# Antibody Fv design against leucine-rich repeat-containing protein 7

Target sequence: MSSKRSLLVRLVPCRCLRGEEETVTSLDYSHCSLEQVPKEIFSFEKTLEELYLDANQIEELPKQLFNCQLLHRLSLPDNDLSVLPPAIANLVNLRGFDVA

Starting Fv, numbered sequentially along each chain: VH: EVQLEESGPELVKPGASVKISCKASGYTFTGYLMNWLRQKPGQGLEWIGWVYTSFAIYNEKFKDKATLTADTSSSIVYMHLSSLTSDDNAVYFCTRGSSHKDGAYWGEGTLLTVSS VL: DILMTQTPLSLPVSLGDQASISCRSSQSLLTGSGYSSLEWYLQKPGQSPTLLIYKASNRLSGVPDRFSGSGSGTDFTLKISRVEAEDLGVYYCFQSYEFPYTFGAGTKLEVK

Structure prediction before any mutation:
């Protein structure tokens, strides 16, 4: 996790870092050498609509991800996933989904 | 070497059902979803849906026609087509993934002929 | 549903010519990550489709550099700088931005 802190800062919108005055609806963590879904995204579970985690080394999805009820796009190609939790069916607004 | 092996050609009568299979090898089966597509003679490609383990997403056009399932222990994906008519005459393809470079791996296609 | 409109539907060429195929989507395919969820496929007679270009402009490894994809959002182009006999067949654009995923009607590249 320590090597990923600087990459997450570069990928987080500057407005999100200014005391959280803006509603965050889209996050892009693509190409960040992540081994896990960053727990910071769960602070946005009530507003997040799009999440991009392309091209990392993520092996599993935490169940908390599926509390993001507004999520309509979830992108996970080029990772190390081997299973999707059944809770993925709870993302009732999902209109676009890619996994690999 | 990724391989997708589809079941052989099917000749069926109107009103029947058929189950087409796609056996995957050369990769971790549960790491990828599997798409099914249709191509009628002399026509373009239509996306039927995809399946991942026990979860499937369907094109609404095919929601009452197709049922997609997967057997993770055998690495086989199945497509069940019901109430067949001549409108279902086509080649049916399986392909791994839905976007990016995953769409490089396709089955050879399964010819379905519904004859009166 | 996102409608994918390809033009032309038939493209007769002489070998060695440049070929250009257009694909237009009824909605933007541009993701929040900054790429467009648009792919190009070639289907040769009697074969399964083969992937050429993904994310609108990324050439798959092993695809000749005479193939190039461009465009973003709703307007996309596939160019072949010097058509060879092995390039003949039907070209399809494909969107994986939003369910149901959809293809263009195809462009048949053939010798005139």
């Amino acid at each position: 996790m320590s090597s990923k802190r600087s990459l997450l800062v570069r990928l987080v919108p500057c407005r999100c870092l200014r005391g959280e005055e803006e509603t965050v609806t889209s996050l892009d963590y693509s190409h960040c050498s992540l081994e896990q879904v960053p727990k910071e995204i769960f602070s946005f579970e009530k507003t997040l609509e799009e999440l991009y985690l392309d091209a990392n080394q993520i092996e599993e999805l935490p169940k908390q991800l599926f509390n993001c009820q507004l999520l309509h796009r979830l992108s996970l190609p080029d990772n190390d996933l081997s299973v999707l939790p059944p809770a993925i069916a709870n993302l009732v607004n999902l209109r676009g989904f890619d996994v690999a | 070497e990724v391989q997708l092996e589809e079941s052989g050609p099917e000749l069926v009568k109107p009103g029947a059902s058929v189950k087409i299979s796609c056996k995957a090898s050369g990769y971790t089966f549960t790491g990828y979803l599997m798409n099914w597509l249709r191509q009628k003679p002399g026509q373009g490609l239509e996306w039927i849906g995809w399946v991942y383990t026990s979860f499937a997403i369907y094109n609404e056009k095919f929601k009452d026609k197709a049922t997609l399932t997967a057997d993770t222990s055998s690495s086989i994906v199945y497509m069940h087509l019901s109430s067949l008519t001549s409108d279902d005459n086509a080649v049916y393809f399986c392909t791994r993934g839905s976007s990016h470079k995953d769409g490089a791996y396709w089955g050879e296609g399964t010819l379905l002929t519904v004859s009166s | 549903d996102i409608l994918m409109t390809q033009t032309p539907l038939s493209l007769p060429v002489s070998l060695g010519d440049q070929a250009s195929i257009s694909c237009r989507s009824s909605q933007s395919l541009l993701t929040g990550s900054g790429y467009s969820s648009l792919e190009w496929y070639l289907q040769k007679p009697g074969q399964s489709p083969t992937l050429l270009i993904y994310k609108a402009s990324n050439r798959l490894s092993g695809v000749p550099d005479r193939f190039s994809g461009s465009g973003s959002g709703t307007d996309f182009t596939l160019k072949i700088s010097r058509v060879e006999a092995e390039d003949l067949g039907v070209y399809y654009c494909f969107q994986s931005y939003e369910f149901p995923y959809t293809f263009g009607a195809g462009t048949k590249l053939e010798v005139k």

All structures here were modeled, so every effect on binding is a prediction and not a measurement.

## Round 1

Heavy-chain Gly31Arg with light-chain Tyr101Thr greatly reduced predicted binding, and the complex could not be modeled reliably. Gly31, in CDR-H1, had only grazed target Leu81, Ser82 and Ala100. Tyr101, in CDR-L3, had hydrogen-bonded to the backbone of target Phe97, which the much shorter threonine probably could not reach.

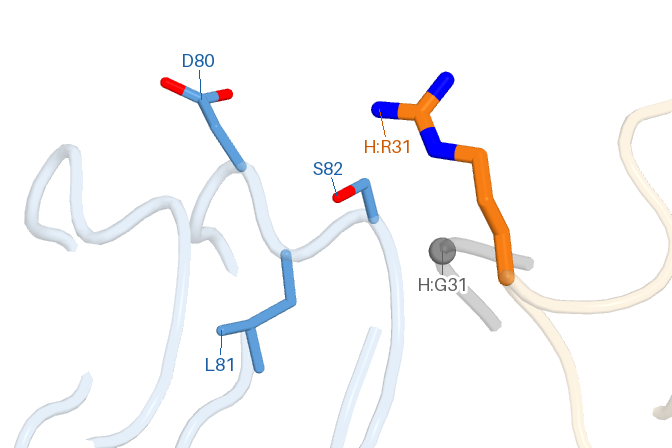
Heavy-chain Gly31Arg beside target Asp80, Leu81 and Ser82, with the old side chain gray, the new one orange and target residues blue. The close-ups each come from a single predicted structure, whose polar contacts are dashed; the description keeps to bonds found in a majority of the models.

## Round 2

Predicted binding fell sharply with heavy-chain Ser99Glu and light-chain Tyr97Val, leaving no dependable pose. Ser99, in CDR-H3, had hydrogen-bonded to target Asp98, so glutamate may have set acid against acid. Tyr97, in CDR-L3, had held target Arg73 through packing and a backbone hydrogen bond, and valine offered less surface.

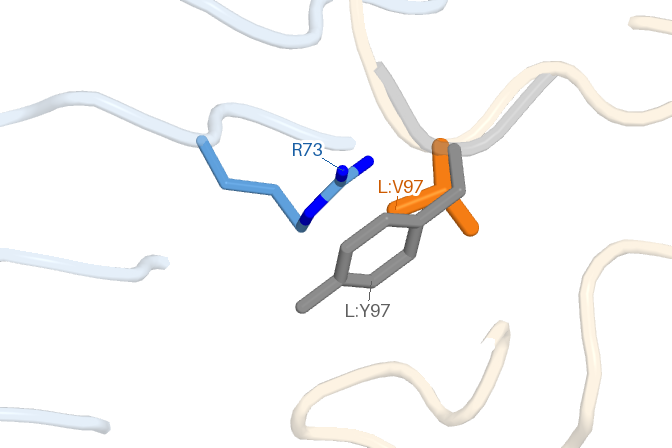
Light-chain Tyr97Val near target Arg73, with the variant laid onto the parent's pose.

## Round 3

Light-chain Tyr35Asp and Tyr97Arg strongly reduced predicted binding, and the Fv's placement became uncertain. Tyr35, in CDR-L1, had hydrogen-bonded to target Asp54 and Ser75, while Tyr97 had lain against target Arg73. Each swap could have brought like charges together.

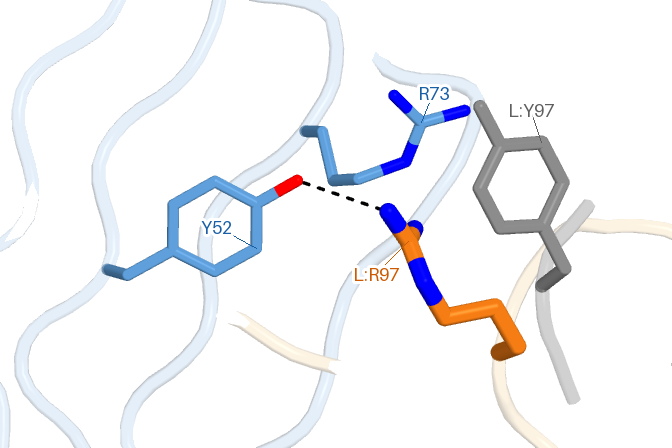
Light-chain Tyr97Arg with target Tyr52 and Arg73.

## Round 4

Heavy-chain Thr30Val and Trp50Met improved predicted binding, and the variant became the parent. Val30 packed against target Ser82 as the similarly shaped threonine had. In CDR-H2, Trp50 had rested on target Phe97, which methionine only brushed.

Heavy-chain Phe55 now packed against target Phe97, heavy-chain Leu33 met target Asp98, and the backbone of light-chain Gly32 gained a hydrogen bond to target Glu50. Removing the bulky tryptophan may have let the loops settle closer, though neither swap was tested alone.

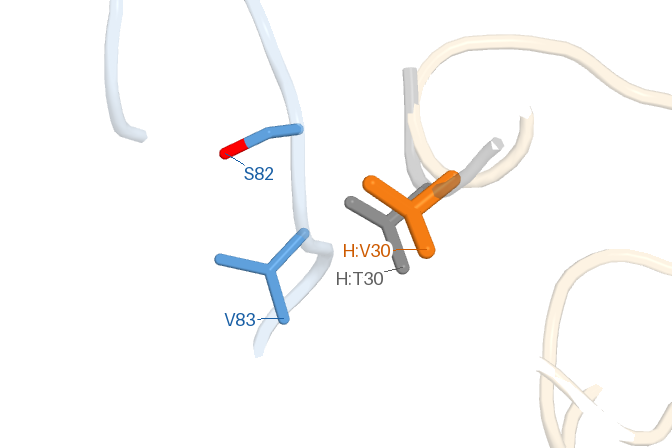
Heavy-chain Thr30Val beside target Ser82 and Val83.

## Round 5

Combining heavy-chain Tyr52Pro with light-chain Phe99Leu caused a large drop in predicted binding, with no trustworthy pose. Tyr52, in CDR-H2, had covered target Val83, Leu84 and Val99 and hydrogen-bonded to the Val83 backbone. Phe99, in CDR-L3, had lain along target Leu94, Arg95 and Gly96, bonding backbone to backbone with Arg95. Both swaps removed broad aromatic faces that probably supported the fit.

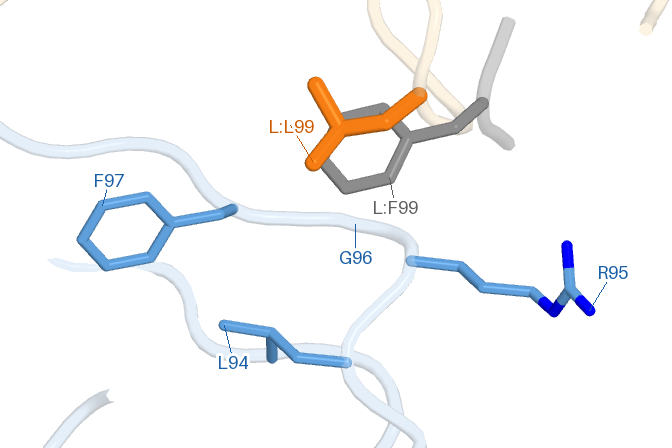
Light-chain Phe99Leu with target Leu94, Arg95, Gly96 and Phe97.

## Round 6

With heavy-chain Gly31Glu and light-chain Glu98Arg, predicted binding was much reduced and the pose unresolved. Gly31 had skimmed target Leu81, Val99 and Ala100, a largely nonpolar setting that may not suit an acid. Glu98, in CDR-L3, had packed against target Arg95, which an arginine would be expected to repel.

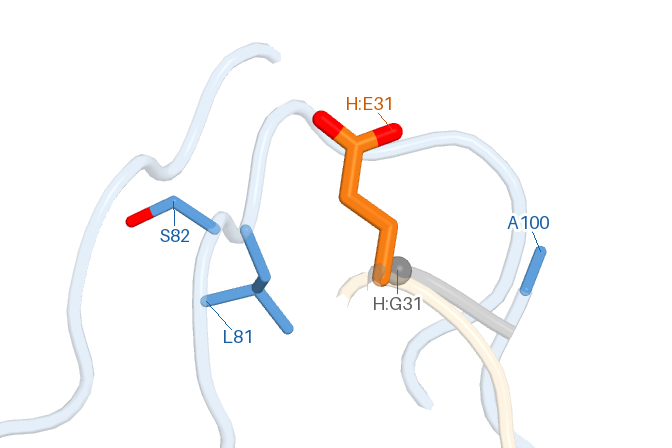
Heavy-chain Gly31Glu near target Leu81, Ser82 and Ala100.

## Round 7

Heavy-chain Tyr52His and light-chain Thr31Phe lowered predicted binding steeply, yielding no reliable complex. Histidine was smaller and more polar than the tyrosine that had covered target Val83, Leu84 and Val99. Thr31, in CDR-L1, had packed against target Tyr52, where phenylalanine may have been too large.

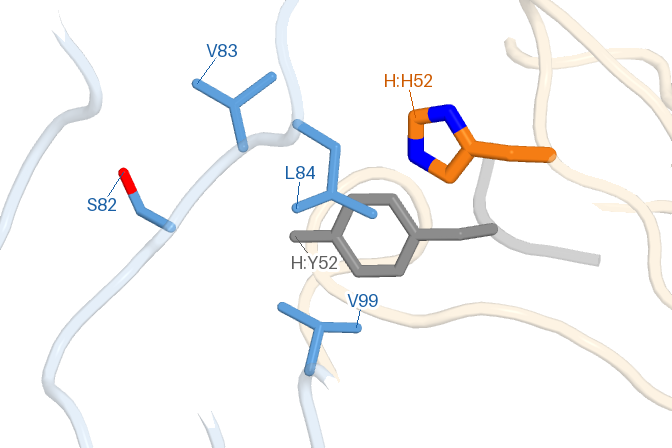
Heavy-chain Tyr52His with target Ser82, Val83, Leu84 and Val99.

## Round 8

Predicted binding was reduced by heavy-chain Gly31Arg and Phe55Trp. Where glycine had made only glancing contact, Arg31 formed a salt bridge with target Asp80, hydrogen-bonded to the backbones of target Asn79 and Leu81, and packed against target Ser82. Trp55 kept phenylalanine's contacts with target Ile88 and Phe97 and added target Pro86 and Ala89.

Nearby, heavy-chain Leu33 and Tyr52 gained contacts with target Leu84 but lost target Asp98 and Val99, respectively, and heavy-chain Val30 left target Ser82. The larger side chains may have gained their contacts by displacing neighbors. Since Arg31 allowed a pose here, Tyr101Thr became the likelier problem in round 1, although the parents differed.

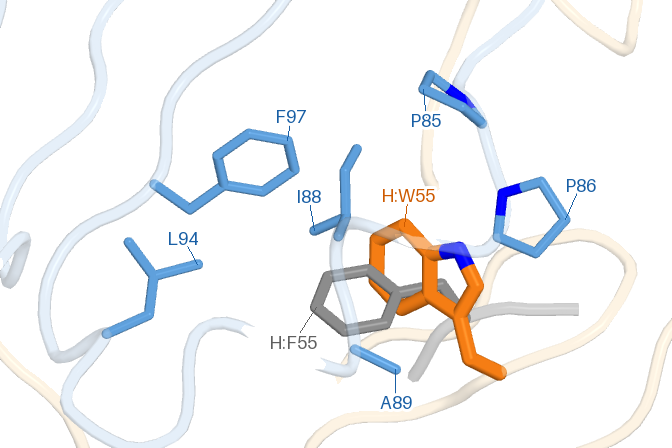
Heavy-chain Phe55Trp among target Pro85, Pro86, Ile88, Ala89, Leu94 and Phe97.

## Round 9

Light-chain Gly32Met and Gly34Asp, both in CDR-L1, greatly reduced predicted binding. The Gly32 backbone had hydrogen-bonded to target Glu50 and Tyr52, whereas methionine merely packed against Tyr52. Position 34 made no lasting contact in either form.

The pose shifted, and heavy-chain Val30, Tyr32 and Leu33 lost target Ser82, Ala100 and Asp98, despite new contacts with target Leu84 and Ala89. The loop may have needed glycine's flexibility to present its backbone.

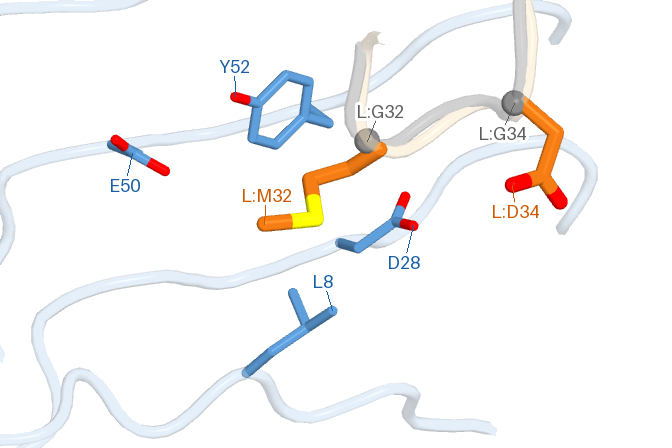
Light-chain Gly32Met and Gly34Asp near target Leu8, Asp28, Glu50 and Tyr52, with the parent laid onto the new pose.

## Round 10

Pairing heavy-chain Tyr52His with light-chain Tyr97Met cut predicted binding severely and left the pose in doubt. Histidine again replaced the ring covering target Val83, Leu84 and Val99. Methionine, though long, lacked the flat face that Tyr97 had offered target Arg73. Either change could have been responsible.

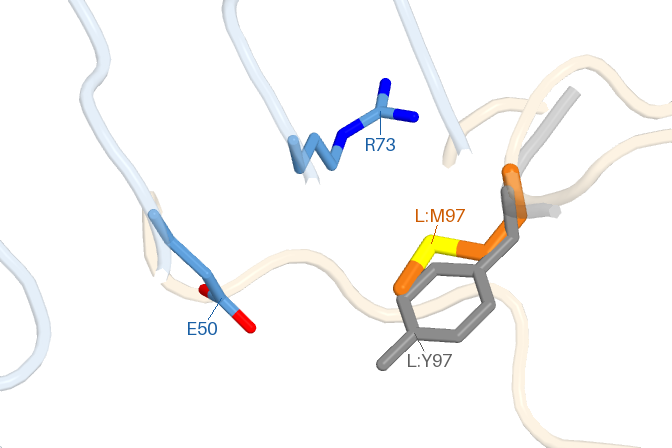
Light-chain Tyr97Met with target Glu50 and Arg73.

## Round 11

A large reduction in predicted binding followed heavy-chain Phe55Met and light-chain Gly34Glu. Phe55 had spanned target Ile88 and Phe97, but methionine retained only Ile88, suggesting that a ring bridged this hydrophobic patch better. Glu34, like the glycine, made no persistent contact. As in round 9, an acid here may have disturbed a loop facing acidic target residues.

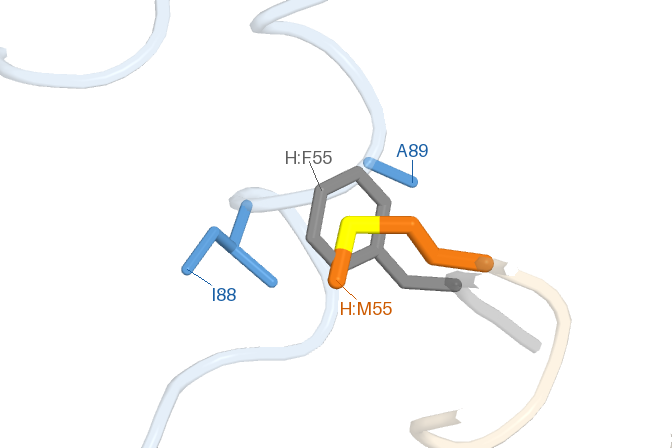
Heavy-chain Phe55Met near target Ile88 and Ala89, with the parent laid onto the new pose.

## Round 12

Predicted binding improved with heavy-chain Tyr52Trp and Thr53Gly, which were carried into the new parent. Tryptophan gave up tyrosine's hydrogen bond to the target Val83 backbone, kept the packing against target Val83, Leu84 and Val99, and extended it to target Leu81 and Ser82. Position 53 had no stable contact before or after.

Light-chain Phe99 also reached target Phe97, and heavy-chain Asp102 no longer sat close to the like charge of target Asp78. Alongside the proline and histidine results, this suggested that position 52 favored a broad hydrophobic ring, perhaps accommodated by Gly53.

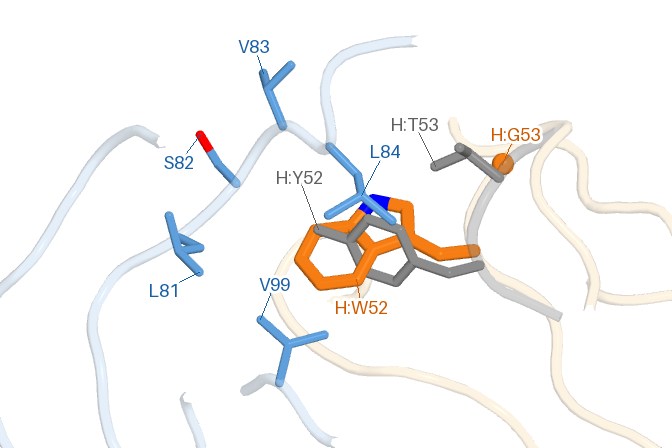
Heavy-chain Tyr52Trp and Thr53Gly with target Leu81, Ser82, Val83, Leu84 and Val99.

## Round 13

Heavy-chain Leu33Tyr with light-chain Tyr35Gly left predicted binding far below the parent's. Leu33, in CDR-H1, had packed along target Phe97, Asp98 and Val99, while tyrosine kept only Val99. Glycine removed the light touch of Tyr35 on target Tyr52, Asp54 and Ser75.

Heavy-chain Trp52 traded target Ser82 for Phe97, and light-chain Gly32 and Ser33 lost their hydrogen bonds to target Glu50 and Asp28. Both loops appeared to fit less well.

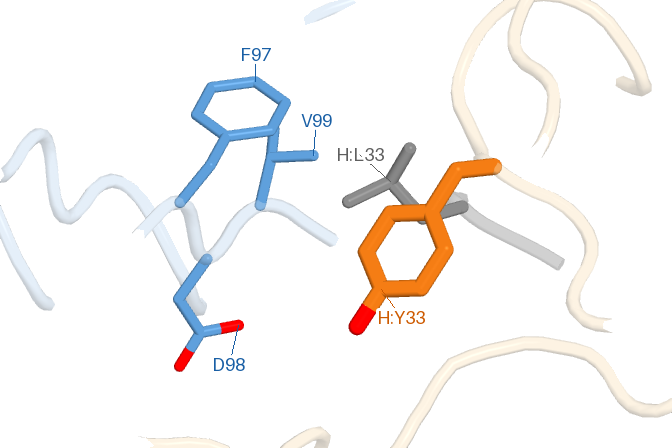
Heavy-chain Leu33Tyr beside target Phe97, Asp98 and Val99.

## Round 14

Swapping in heavy-chain Val30Tyr and light-chain Tyr97Ser sharply reduced predicted binding, and no credible pose emerged. Tyrosine may have crowded the spot where Val30 had met target Ser82. Serine was probably too small to replace the packing of Tyr97 against target Arg73.

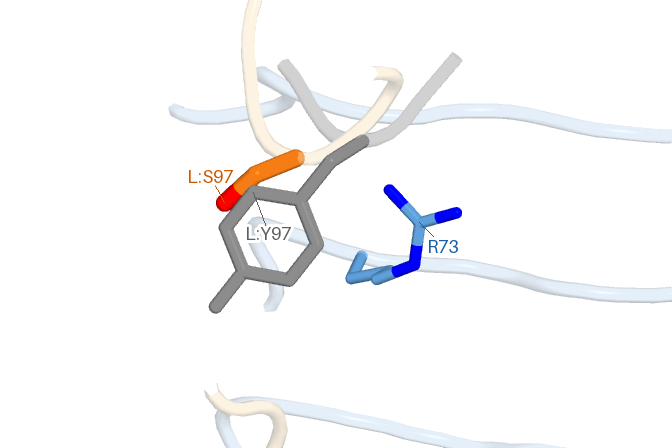
Light-chain Tyr97Ser near target Arg73.

## Round 15

Predicted binding dropped heavily with light-chain Thr31Ser and Tyr101Leu, and the complex could not be placed with confidence. Serine lacked the methyl group of the threonine that had packed against target Tyr52. Leucine had no hydroxyl to maintain the hydrogen bond from Tyr101 to the target Phe97 backbone, plausibly the greater loss.

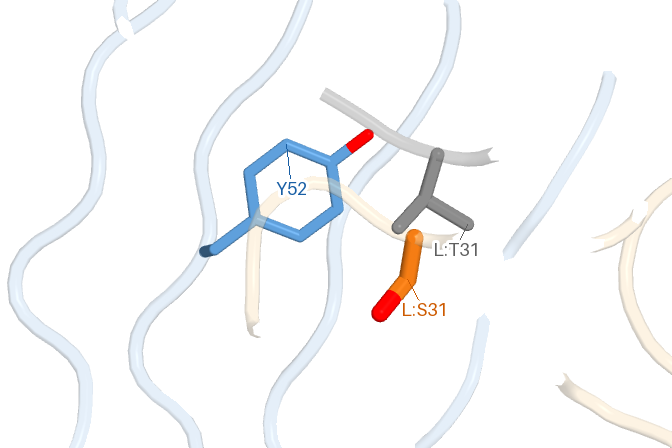
Light-chain Thr31Ser beside target Tyr52.

## Round 16

Heavy-chain Ala56Pro and Ala104Glu improved predicted binding, making this variant the parent. Neither position, in CDR-H2 and CDR-H3 respectively, held a steady target contact before or after, so direct contacts did not explain the gain.

Heavy-chain Thr28 and Val30 newly packed against target Ser82 and Val83, and heavy-chain Gly31 formed a backbone-to-backbone hydrogen bond with target Ala100. Meanwhile, heavy-chain Trp52 released target Leu81 and Ser82, and heavy-chain Phe55 left target Leu84. An indirect effect on loop shape, such as stiffening by proline, was possible.

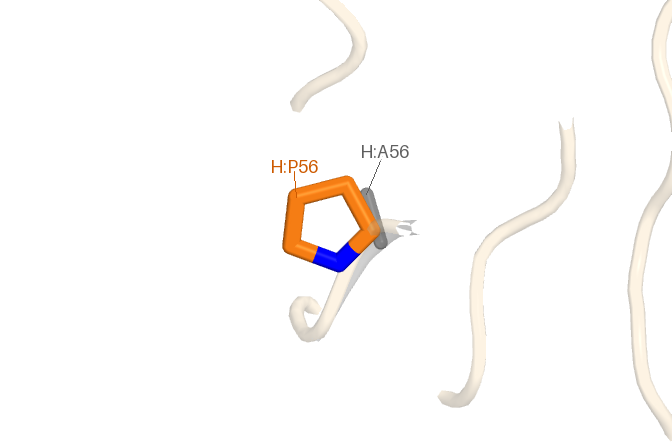
Heavy-chain Ala56Pro, with no target residue close enough to be drawn.

## Round 17

Light-chain Tyr97Thr and Glu98Ala brought a large fall in predicted binding. Thr97 preserved the backbone hydrogen bond to target Arg73 but lost the ring's packing, and Ala98 scarcely reached target Arg95, against which glutamate had packed.

Light-chain Tyr35 gained packing on target Tyr52 and light-chain Ser96 a backbone hydrogen bond to target Arg73, while heavy-chain Gly31 lost its bond to target Ala100. Backbone bonding apparently could not compensate for the missing side chains.

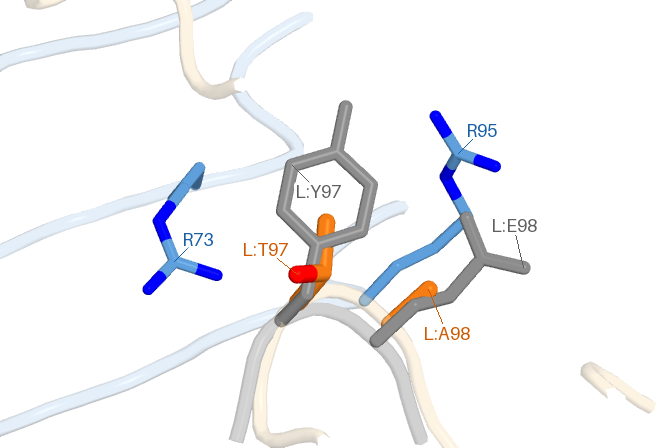
Light-chain Tyr97Thr and Glu98Ala with target Arg73 and Arg95.

## Round 18

With heavy-chain Leu33Tyr and light-chain Ser33Ala, predicted binding was greatly reduced. Tyrosine retained packing against target Asp98 and Val99 but lost leucine's contact with target Phe97 and its backbone bond to Val99. As in round 13, the ring seemed a poor fit along this strand.

Alanine still packed against target Tyr52 but could not keep serine's hydrogen bond to target Asp28. Heavy-chain Trp52 and His100 also lost packing against target Leu61 and Asp78, respectively.

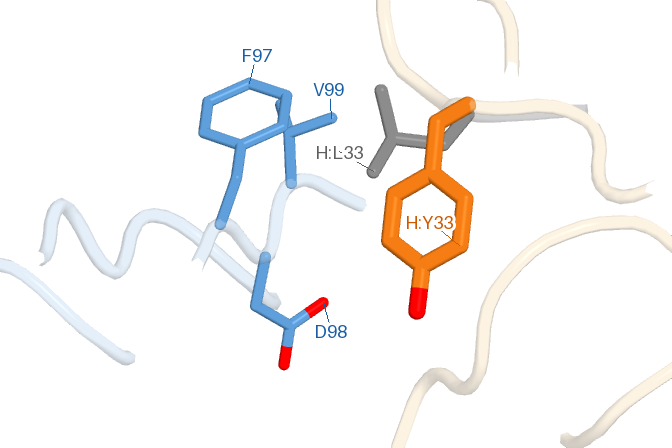
Heavy-chain Leu33Tyr with target Phe97, Asp98 and Val99.

## Final design

The round 16 design was the best overall, with a confidently modeled interface and predicted binding much improved over the start. It carried heavy-chain Thr30Val, Trp50Met, Tyr52Trp, Thr53Gly, Ala56Pro and Ala104Glu, with the light chain unchanged.

Final sequence: VH: EVQLEESGPELVKPGASVKISCKASGYTFVGYLMNWLRQKPGQGLEWIGMVWGSFPIYNEKFKDKATLTADTSSSIVYMHLSSLTSDDNAVYFCTRGSSHKDGEYWGEGTLLTVSS VL: DILMTQTPLSLPVSLGDQASISCRSSQSLLTGSGYSSLEWYLQKPGQSPTLLIYKASNRLSGVPDRFSGSGSGTDFTLKISRVEAEDLGVYYCFQSYEFPYTFGAGTKLEVK

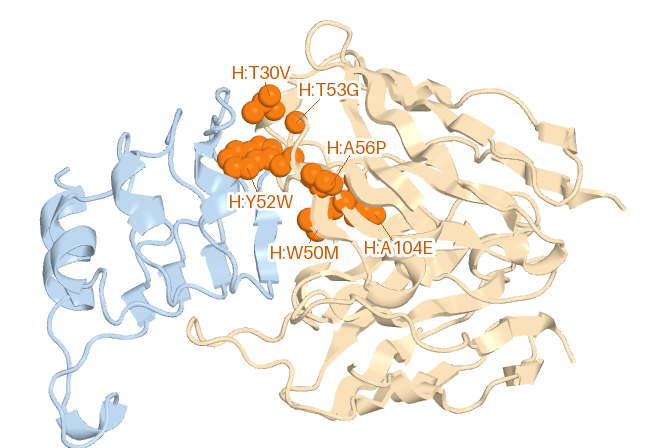
The whole final complex, with the target pale blue, the binder pale orange and side chains that differ from the start as orange spheres.

## What the predictions favor

Swaps came in pairs, so preferences at single positions remain inferences. On the heavy chain, the predictions favored hydrophobic cover: Trp52 over target Leu61, Leu84, Pro85, Ile88, Phe97 and Val99, and Phe55 against target Ile88 and Ala89. Compact Val30 suited target Ser82 to Leu84, while Gly31 and Leu33 allowed backbone bonds to target Leu81, Ala100 and Val99. Polar Ser99 and His100 hydrogen-bonded to target Asp78.

On the light chain, they favored aromatic Tyr97 against target Arg73, acidic Glu98 and aromatic Phe99 at target Arg95, and the Tyr101 hydroxyl at the target Phe97 backbone. Small Thr31, Gly32 and Ser33 fitted around target Tyr52, Glu50 and Asp28, and Lys55 paired with target Asp54.

The predictions argued against removing the light chain's interface aromatics, replacing its CDR-L1 glycines, adding bulk at heavy-chain positions 31 and 33, or setting like charges face to face. They favored swaps that let neighboring loops stay seated over those that simply added local contacts.